Target, the ABC-type transport auxiliary lipoprotein component domain-containing protein from Marinobacter (possibly a single domain of it): MDLGTDGAPTVLPQTHNASLRVETPLASAPFDGSRILIKPTPYEFQAIREARWRDTAPIMIRDHVISHVRTSQAFRNAIVDTSPANAELTLVSELTAFHVMHQNSKLHVIIRLHTELVQNNQRESICVHNWNIMEPVADSQQESIVQGFSKAANRLGNDLTGWMAECVEQSHKAAQN

Starting design, a 67-residue minibinder: SRVRALLDFLRRQEPSPDEVWEAWLALERLEREYLEYSEEEKEELEEAYDVLFALAEEQNEEERRRR

The predicted pose of the binder on its target:
Amino acid sequence: MDLGTDGAPTVLPQTHNASLRVETPLASAPFDGSRILIKPTPYEFQAIREARWRDTAPIMIRDHVISHVRTSQAFRNAIVDTSPANAELTLVSELTAFHVMHQNSKLHVIIRLHTELVQNNQRESICVHNWNIMEPVADSQQESIVQGFSKAANRLGNDLTGWMAECVEQSHKAAQN
Amino acid sequence: SRVRALLDFLRRQEPSPDEVWEAWLALERLEREYLEYSEEEKEELEEAYDVLFALAEEQNEEERRRR
Repeated sequence: MDLGTDGAPTVLPQTHNASLRVETPLASAPFDGSRILIKPTPYEFQAIREARWRDTAPIMIRDHVISHVRTSQAFRNAIVDTSPANAELTLVSELTAFHVMHQNSKLHVIIRLHTELVQNNQRESICVHNWNIMEPVADSQQESIVQGFSKAANRLGNDLTGWMAECVEQSHKAAQN
Repeated sequence: SRVRALLDFLRRQEPSPDEVWEAWLALERLEREYLEYSEEEKEELEEAYDVLFALAEEQNEEERRRR
């Protein structure tokens, strides 16, 4: 199973002359694996039987974000955290939820991601944001669940990319004043 | 309990999106730290998730409409 490309990434009007390093989100069990998780009650997680993501959730998020950033044209380039190249900016994150939740007779895909944009030369965070993406899912069919994750990830990728661009713009304005 | 304290916090104020975020993390950490749940604790957890879900759902819909 894969997050897919449900929905087109947004192209942004300005390209900042900075390279961006996208690090793999820090994650702990159960969100550091490749199982498709459902939270059917407040007390437990369950894995969908006989279905798995192609990669671990953190890796899929990293690669999805990089794809969105590159397509958006918001930055000069984007590199993975395993690249030996230097970058002016680093996106650091922690994945704290990546599952389906059943609550109030509703199904939602839940993605919670804490993000910090770091200016590497200064070794300082210039912006911090918490993402709590909730995407409705039509039913408990595997296809509906996977599509829900794809939609949630697309919304996250677009919103995160726009947030980083806005962050850099605000950082430049503060420096000029 | 810590769950009850969290519920009291959520009920006293209209929490911001960041406060709801922290409440989710706090609740899930409490859930993972407990080895057994009394019936009272189970009821408190269910109530906390209902409250948080409703708050987060409303905040998420508001954000979606802005974009």

The site lay mostly on the target's strands, with loops and a helix at its edges. The binder's helix 2 faced target T96, R112 to H114, N130 and W131, while its helix 3 ran from the target's P42 and Y43 loop past M101, Q103 and M134 to R155. All structures and binding effects described here were predicted by computation, and none was measured in a laboratory. Each mutant was made from the incumbent, the best design up to that point, and compared with it.

## Mutant 1: W21Y

W21Y came out ahead in the prediction and became the incumbent. The tryptophan in helix 2 had rested against target R112, L113, H114, N130 and W131. Tyrosine kept most of that packing and added hydrogen bonds to target T96 and the H114 backbone. The smaller ring, its hydroxyl or both may have suited this partly polar patch.

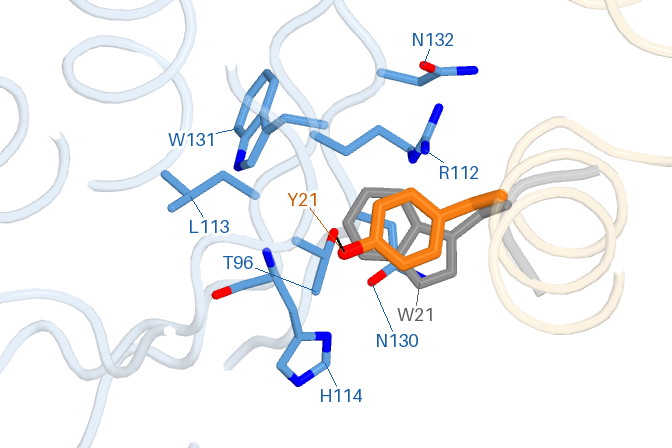
W21Y near target T96, R112, H114 and W131, with the old side chain gray, the new one orange and target residues blue. Dashes in these pictures mark polar contacts in a single prediction; the text goes by what most predictions agree on, which may be fewer bonds.

## Mutant 2: E57I and R64Q

With E57I and R64Q together, the modelled interaction got much weaker. In helix 3, E57 had formed a salt bridge with target K106, and R64 another with target E135, despite sitting near the like-charged target R155. Both swaps removed a charge, but the mutant could not be placed reliably, and their effects could not be separated.

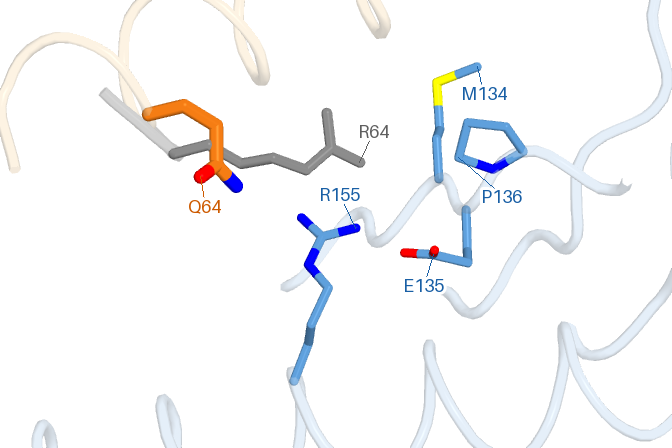
R64Q laid onto the earlier design's pose, near target M134, E135, P136 and R155.

## Mutant 3: N60G

N60G came out behind in the prediction. The asparagine in helix 3 had lain against target M134 and hydrogen-bonded to target R155 and the backbone of N132 and M134. Glycine held no lasting contact, and binder E57 lost its salt bridge too. Glycine's flexibility may also have loosened the helix.

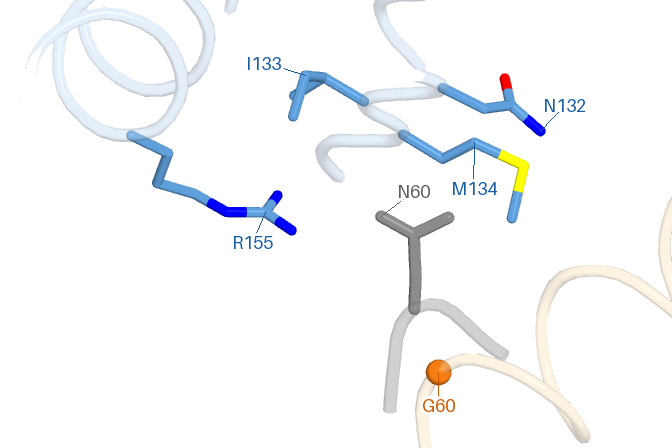
N60G beside target N132, M134 and R155.

## Mutant 4: F53V

The modelled interaction got weaker with F53V. The ring in helix 3 had spanned target Q103, K106, H108 and M134. Valine kept target Q103 and M134 and picked up M101, but no longer reached K106 or H108. A short, branched side chain probably covered this broad patch less well.

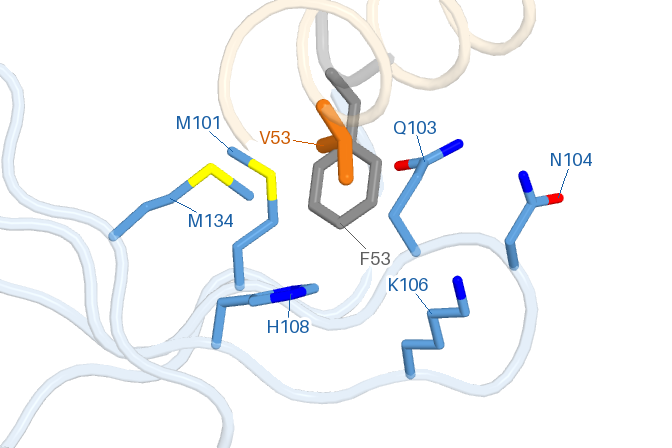
F53V among target M101, Q103, K106, H108 and M134.

## Mutant 5: N60E

N60E fell behind the incumbent in the prediction. Glutamate formed a salt bridge with target R155 but gave up the backbone hydrogen bonds to target N132 and M134, while binder R64 lost its bridge to target E135. An amide can both donate and accept hydrogen bonds, which apparently served better here than a charge.

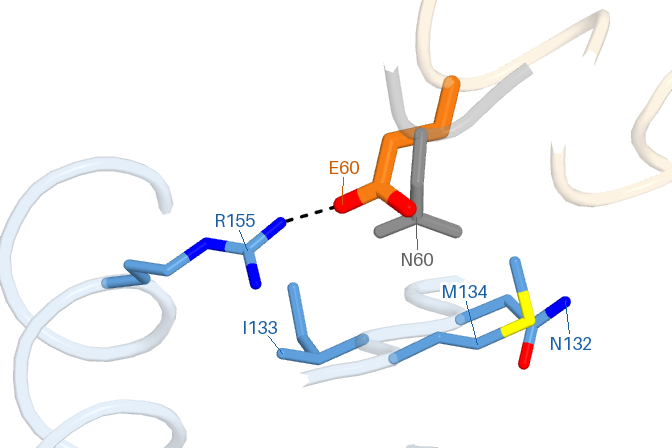
N60E with target N132, M134 and R155.

## Mutant 6: D18S

D18S weakened the modelled interaction. The aspartate near the start of helix 2 had hydrogen-bonded to target N130, which serine only grazed, perhaps because it was too short to keep the bond. Farther away, the salt bridge between binder E57 and target K106 also disappeared.

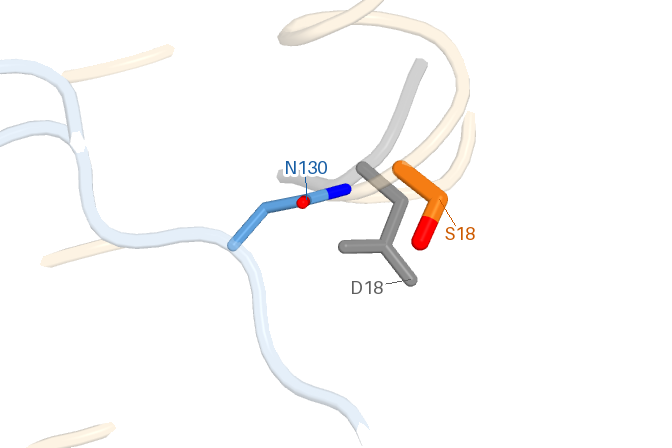
D18S next to target N130.

## Mutant 7: D18L and L25Y

The pair D18L and L25Y came out far behind in the prediction. In helix 2, D18 had bonded to target N130 and L25 had leaned on target T96. No dependable arrangement emerged for the mutant. Leucine's side chain cannot hydrogen-bond and tyrosine may have been too bulky, but this mutant alone could not apportion the loss.

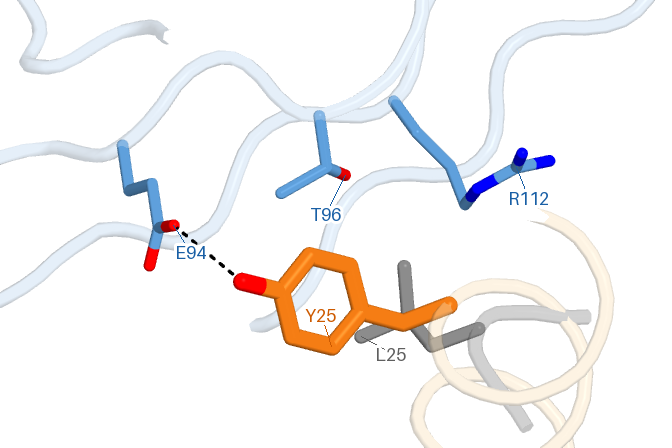
L25Y near target E94, T96 and R112.

## Mutant 8: W24D

W24D made the modelled interaction much weaker. The tryptophan in helix 2 had covered target M101 and R112, and without it the binder's placement became uncertain. Aspartate can pair with arginine in principle, but it probably could not replace the broad surface that the indole offered both target side chains.

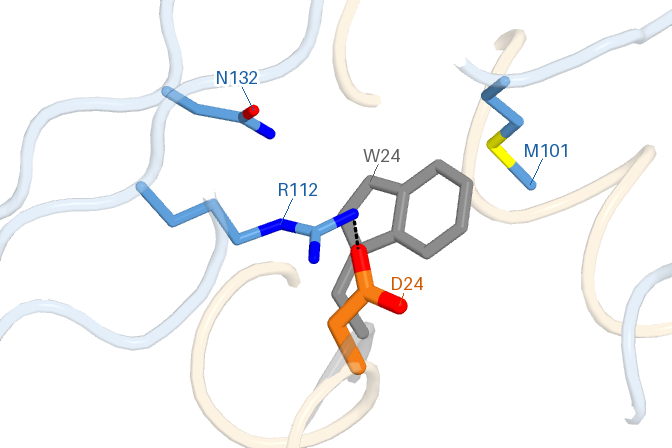
W24D facing target M101, R112 and N132.

## Mutant 9: E57L

E57L landed far behind in the prediction. The swap removed the charge that had paired with target K106, and no reliable complex was found. Together with the earlier mutant containing E57I, this suggested that a hydrophobic side chain suited the position poorly. The effect of R64Q alone remained unknown.

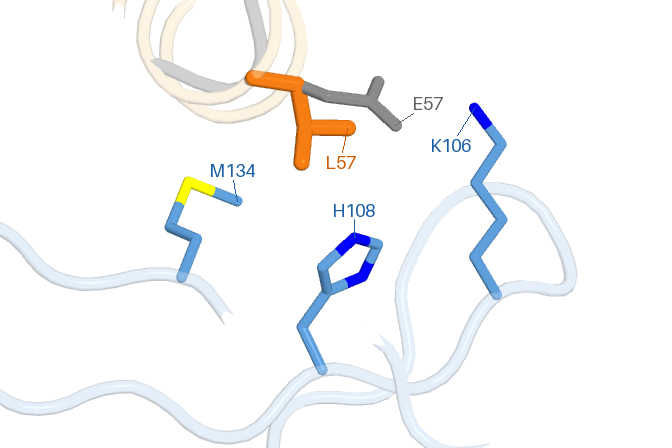
E57L laid onto the earlier design's pose, near target K106, H108 and M134.

## Mutant 10: N60F

With N60F, the modelled interaction became far weaker. A phenyl ring could not reproduce asparagine's hydrogen bonds to the target backbone and R155. Its bulk may have added crowding, although the modelled complex was too uncertain to show this. Glycine, glutamate and phenylalanine had all fallen short, pointing to a need for the amide.

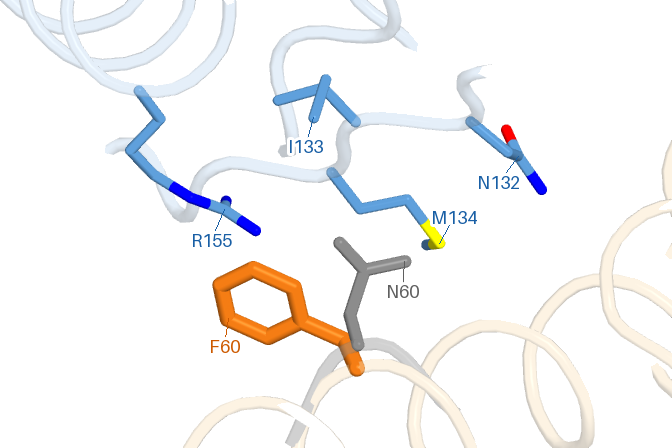
N60F laid onto the earlier design's pose, beside target N132, M134 and R155.

## Mutant 11: Y49H

Y49H strengthened the modelled interaction and joined W21Y in the incumbent. The tyrosine in helix 3 had contacted target K39, P42 and M101. Histidine kept the latter two and added a hydrogen bond to target Q103, a plausible source of the gain. Nearby, target Y43 lost its contacts with binder K42 and L45 but met binder Y34.

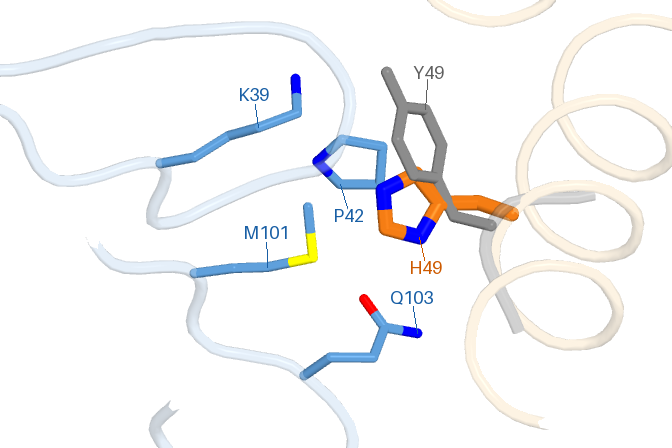
Y49H among target K39, P42, M101 and Q103.

## Mutant 12: A56H

A56H came out ahead in the prediction and was carried forward. The alanine in helix 3 had scarcely reached target N132 and M134. Histidine settled against both and hydrogen-bonded to the side chain and backbone of N132, apparently filling unused space. The gain came even though binder N60 lost its bond to that backbone and binder E57 its salt bridge, so the bridge alone could not explain the earlier losses at position 57.

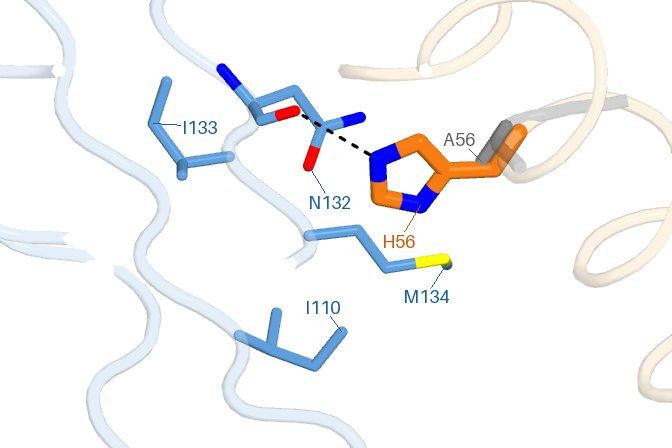
A56H near target I110, N132 and M134.

## Mutant 13: V20Q

V20Q left the modelled interaction weaker. The valine in helix 2 had only brushed target N132, and glutamine found no stable partner, so direct contacts explained little. The cost may have been indirect, since binder E28 lost its salt bridge to target R112 and packing shifted elsewhere.

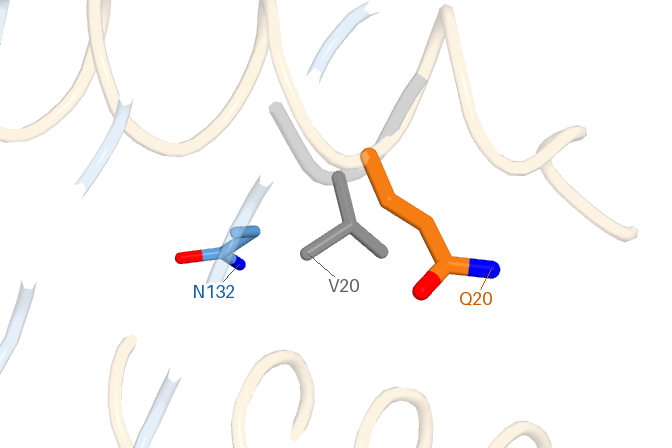
V20Q next to target N132.

## Mutant 14: W24L

The prediction put W24L far behind. With leucine replacing the ring that had lain across target M101 and R112, the binder could not be positioned with confidence. Since aspartate had fared similarly, the size and flat face of tryptophan seemed to provide something that neither charge nor hydrophobicity alone could.

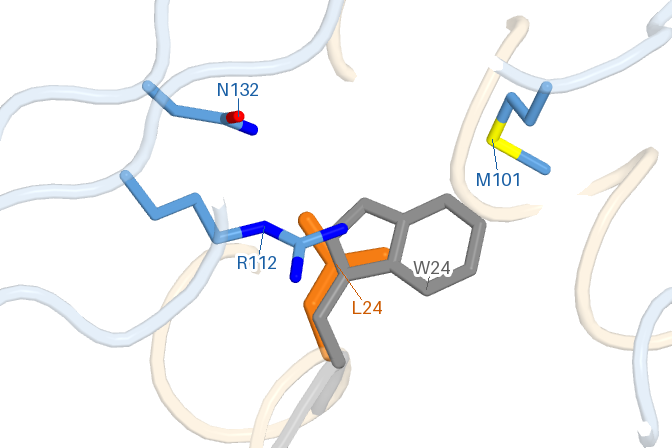
W24L with target M101, R112 and N132.

## Mutant 15: D18L

D18L by itself came out behind in the prediction. Like serine, leucine lost the hydrogen bond to target N130 and made only glancing contact. Binder E63 also came near the like-charged target D159. The setback was smaller than with D18L and L25Y together, suggesting that L25Y had contributed there, although the incumbent had since changed.

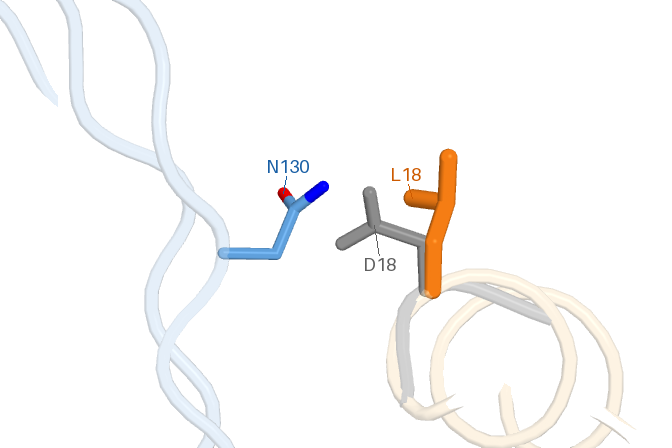
D18L beside target N130.

## Mutant 16: Y21F and L45F

With Y21F and L45F, the modelled interaction got stronger, and both swaps were kept. Binder F21 retained the aromatic packing but lost tyrosine's hydrogen bonds to target T96 and H114, so those appeared dispensable here. In helix 3, L45 had no longer held a contact, whereas the new ring reached target P42 and Y43. Binder E31 also gained a hydrogen bond to the backbone of target E44. Neither swap was tested alone, so the credit belonged to the pair.

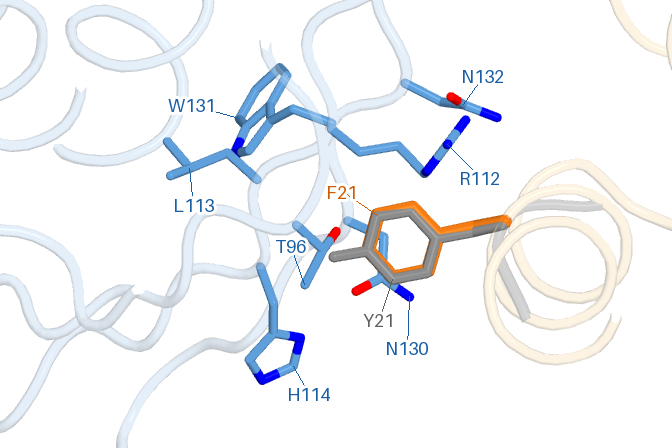
Y21F among target T96, R112, H114, N130 and W131.

## The final design

The best design overall was mutant 16: SRVRALLDFLRRQEPSPDEVFEAWLALERLEREYLEYSEEEKEEFEEAHDVLFALHEEQNEEERRRR

It differed from the start by W21F, L45F, Y49H and A56H. It came out far ahead of the start in the prediction, with a confidently modelled interface.

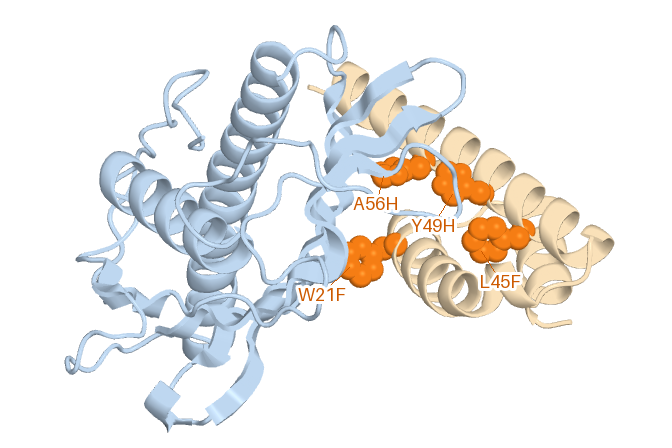
The whole final complex, with the target pale blue, the binder pale orange and the side chains that differ from the start as orange spheres.

On the binder's helix 2, the predictions favored tryptophan at 24 over target M101 and R112, a single aromatic ring at 21 against the target's R112 to H114 and N130 to N132 stretches, and aspartate at 18 to bond with target N130. On helix 3, they favored phenylalanine at 53, histidines at 49 and 56 that both packed and hydrogen-bonded to target Q103 and N132 respectively, glutamate at 57 near target K106, and asparagine at 60 against the target backbone. Phenylalanine at 45, beside the target's P42 and Y43 loop, was favored in combination with binder F21.

The predictions argued against shrinking the binder's rings at 24 and 53, replacing its polar side chains at 18, 57 and 60 with hydrophobic ones, or trimming 18 and 60. They also disfavored glutamate at 60, glutamine at 20 and, less certainly, tyrosine at 25.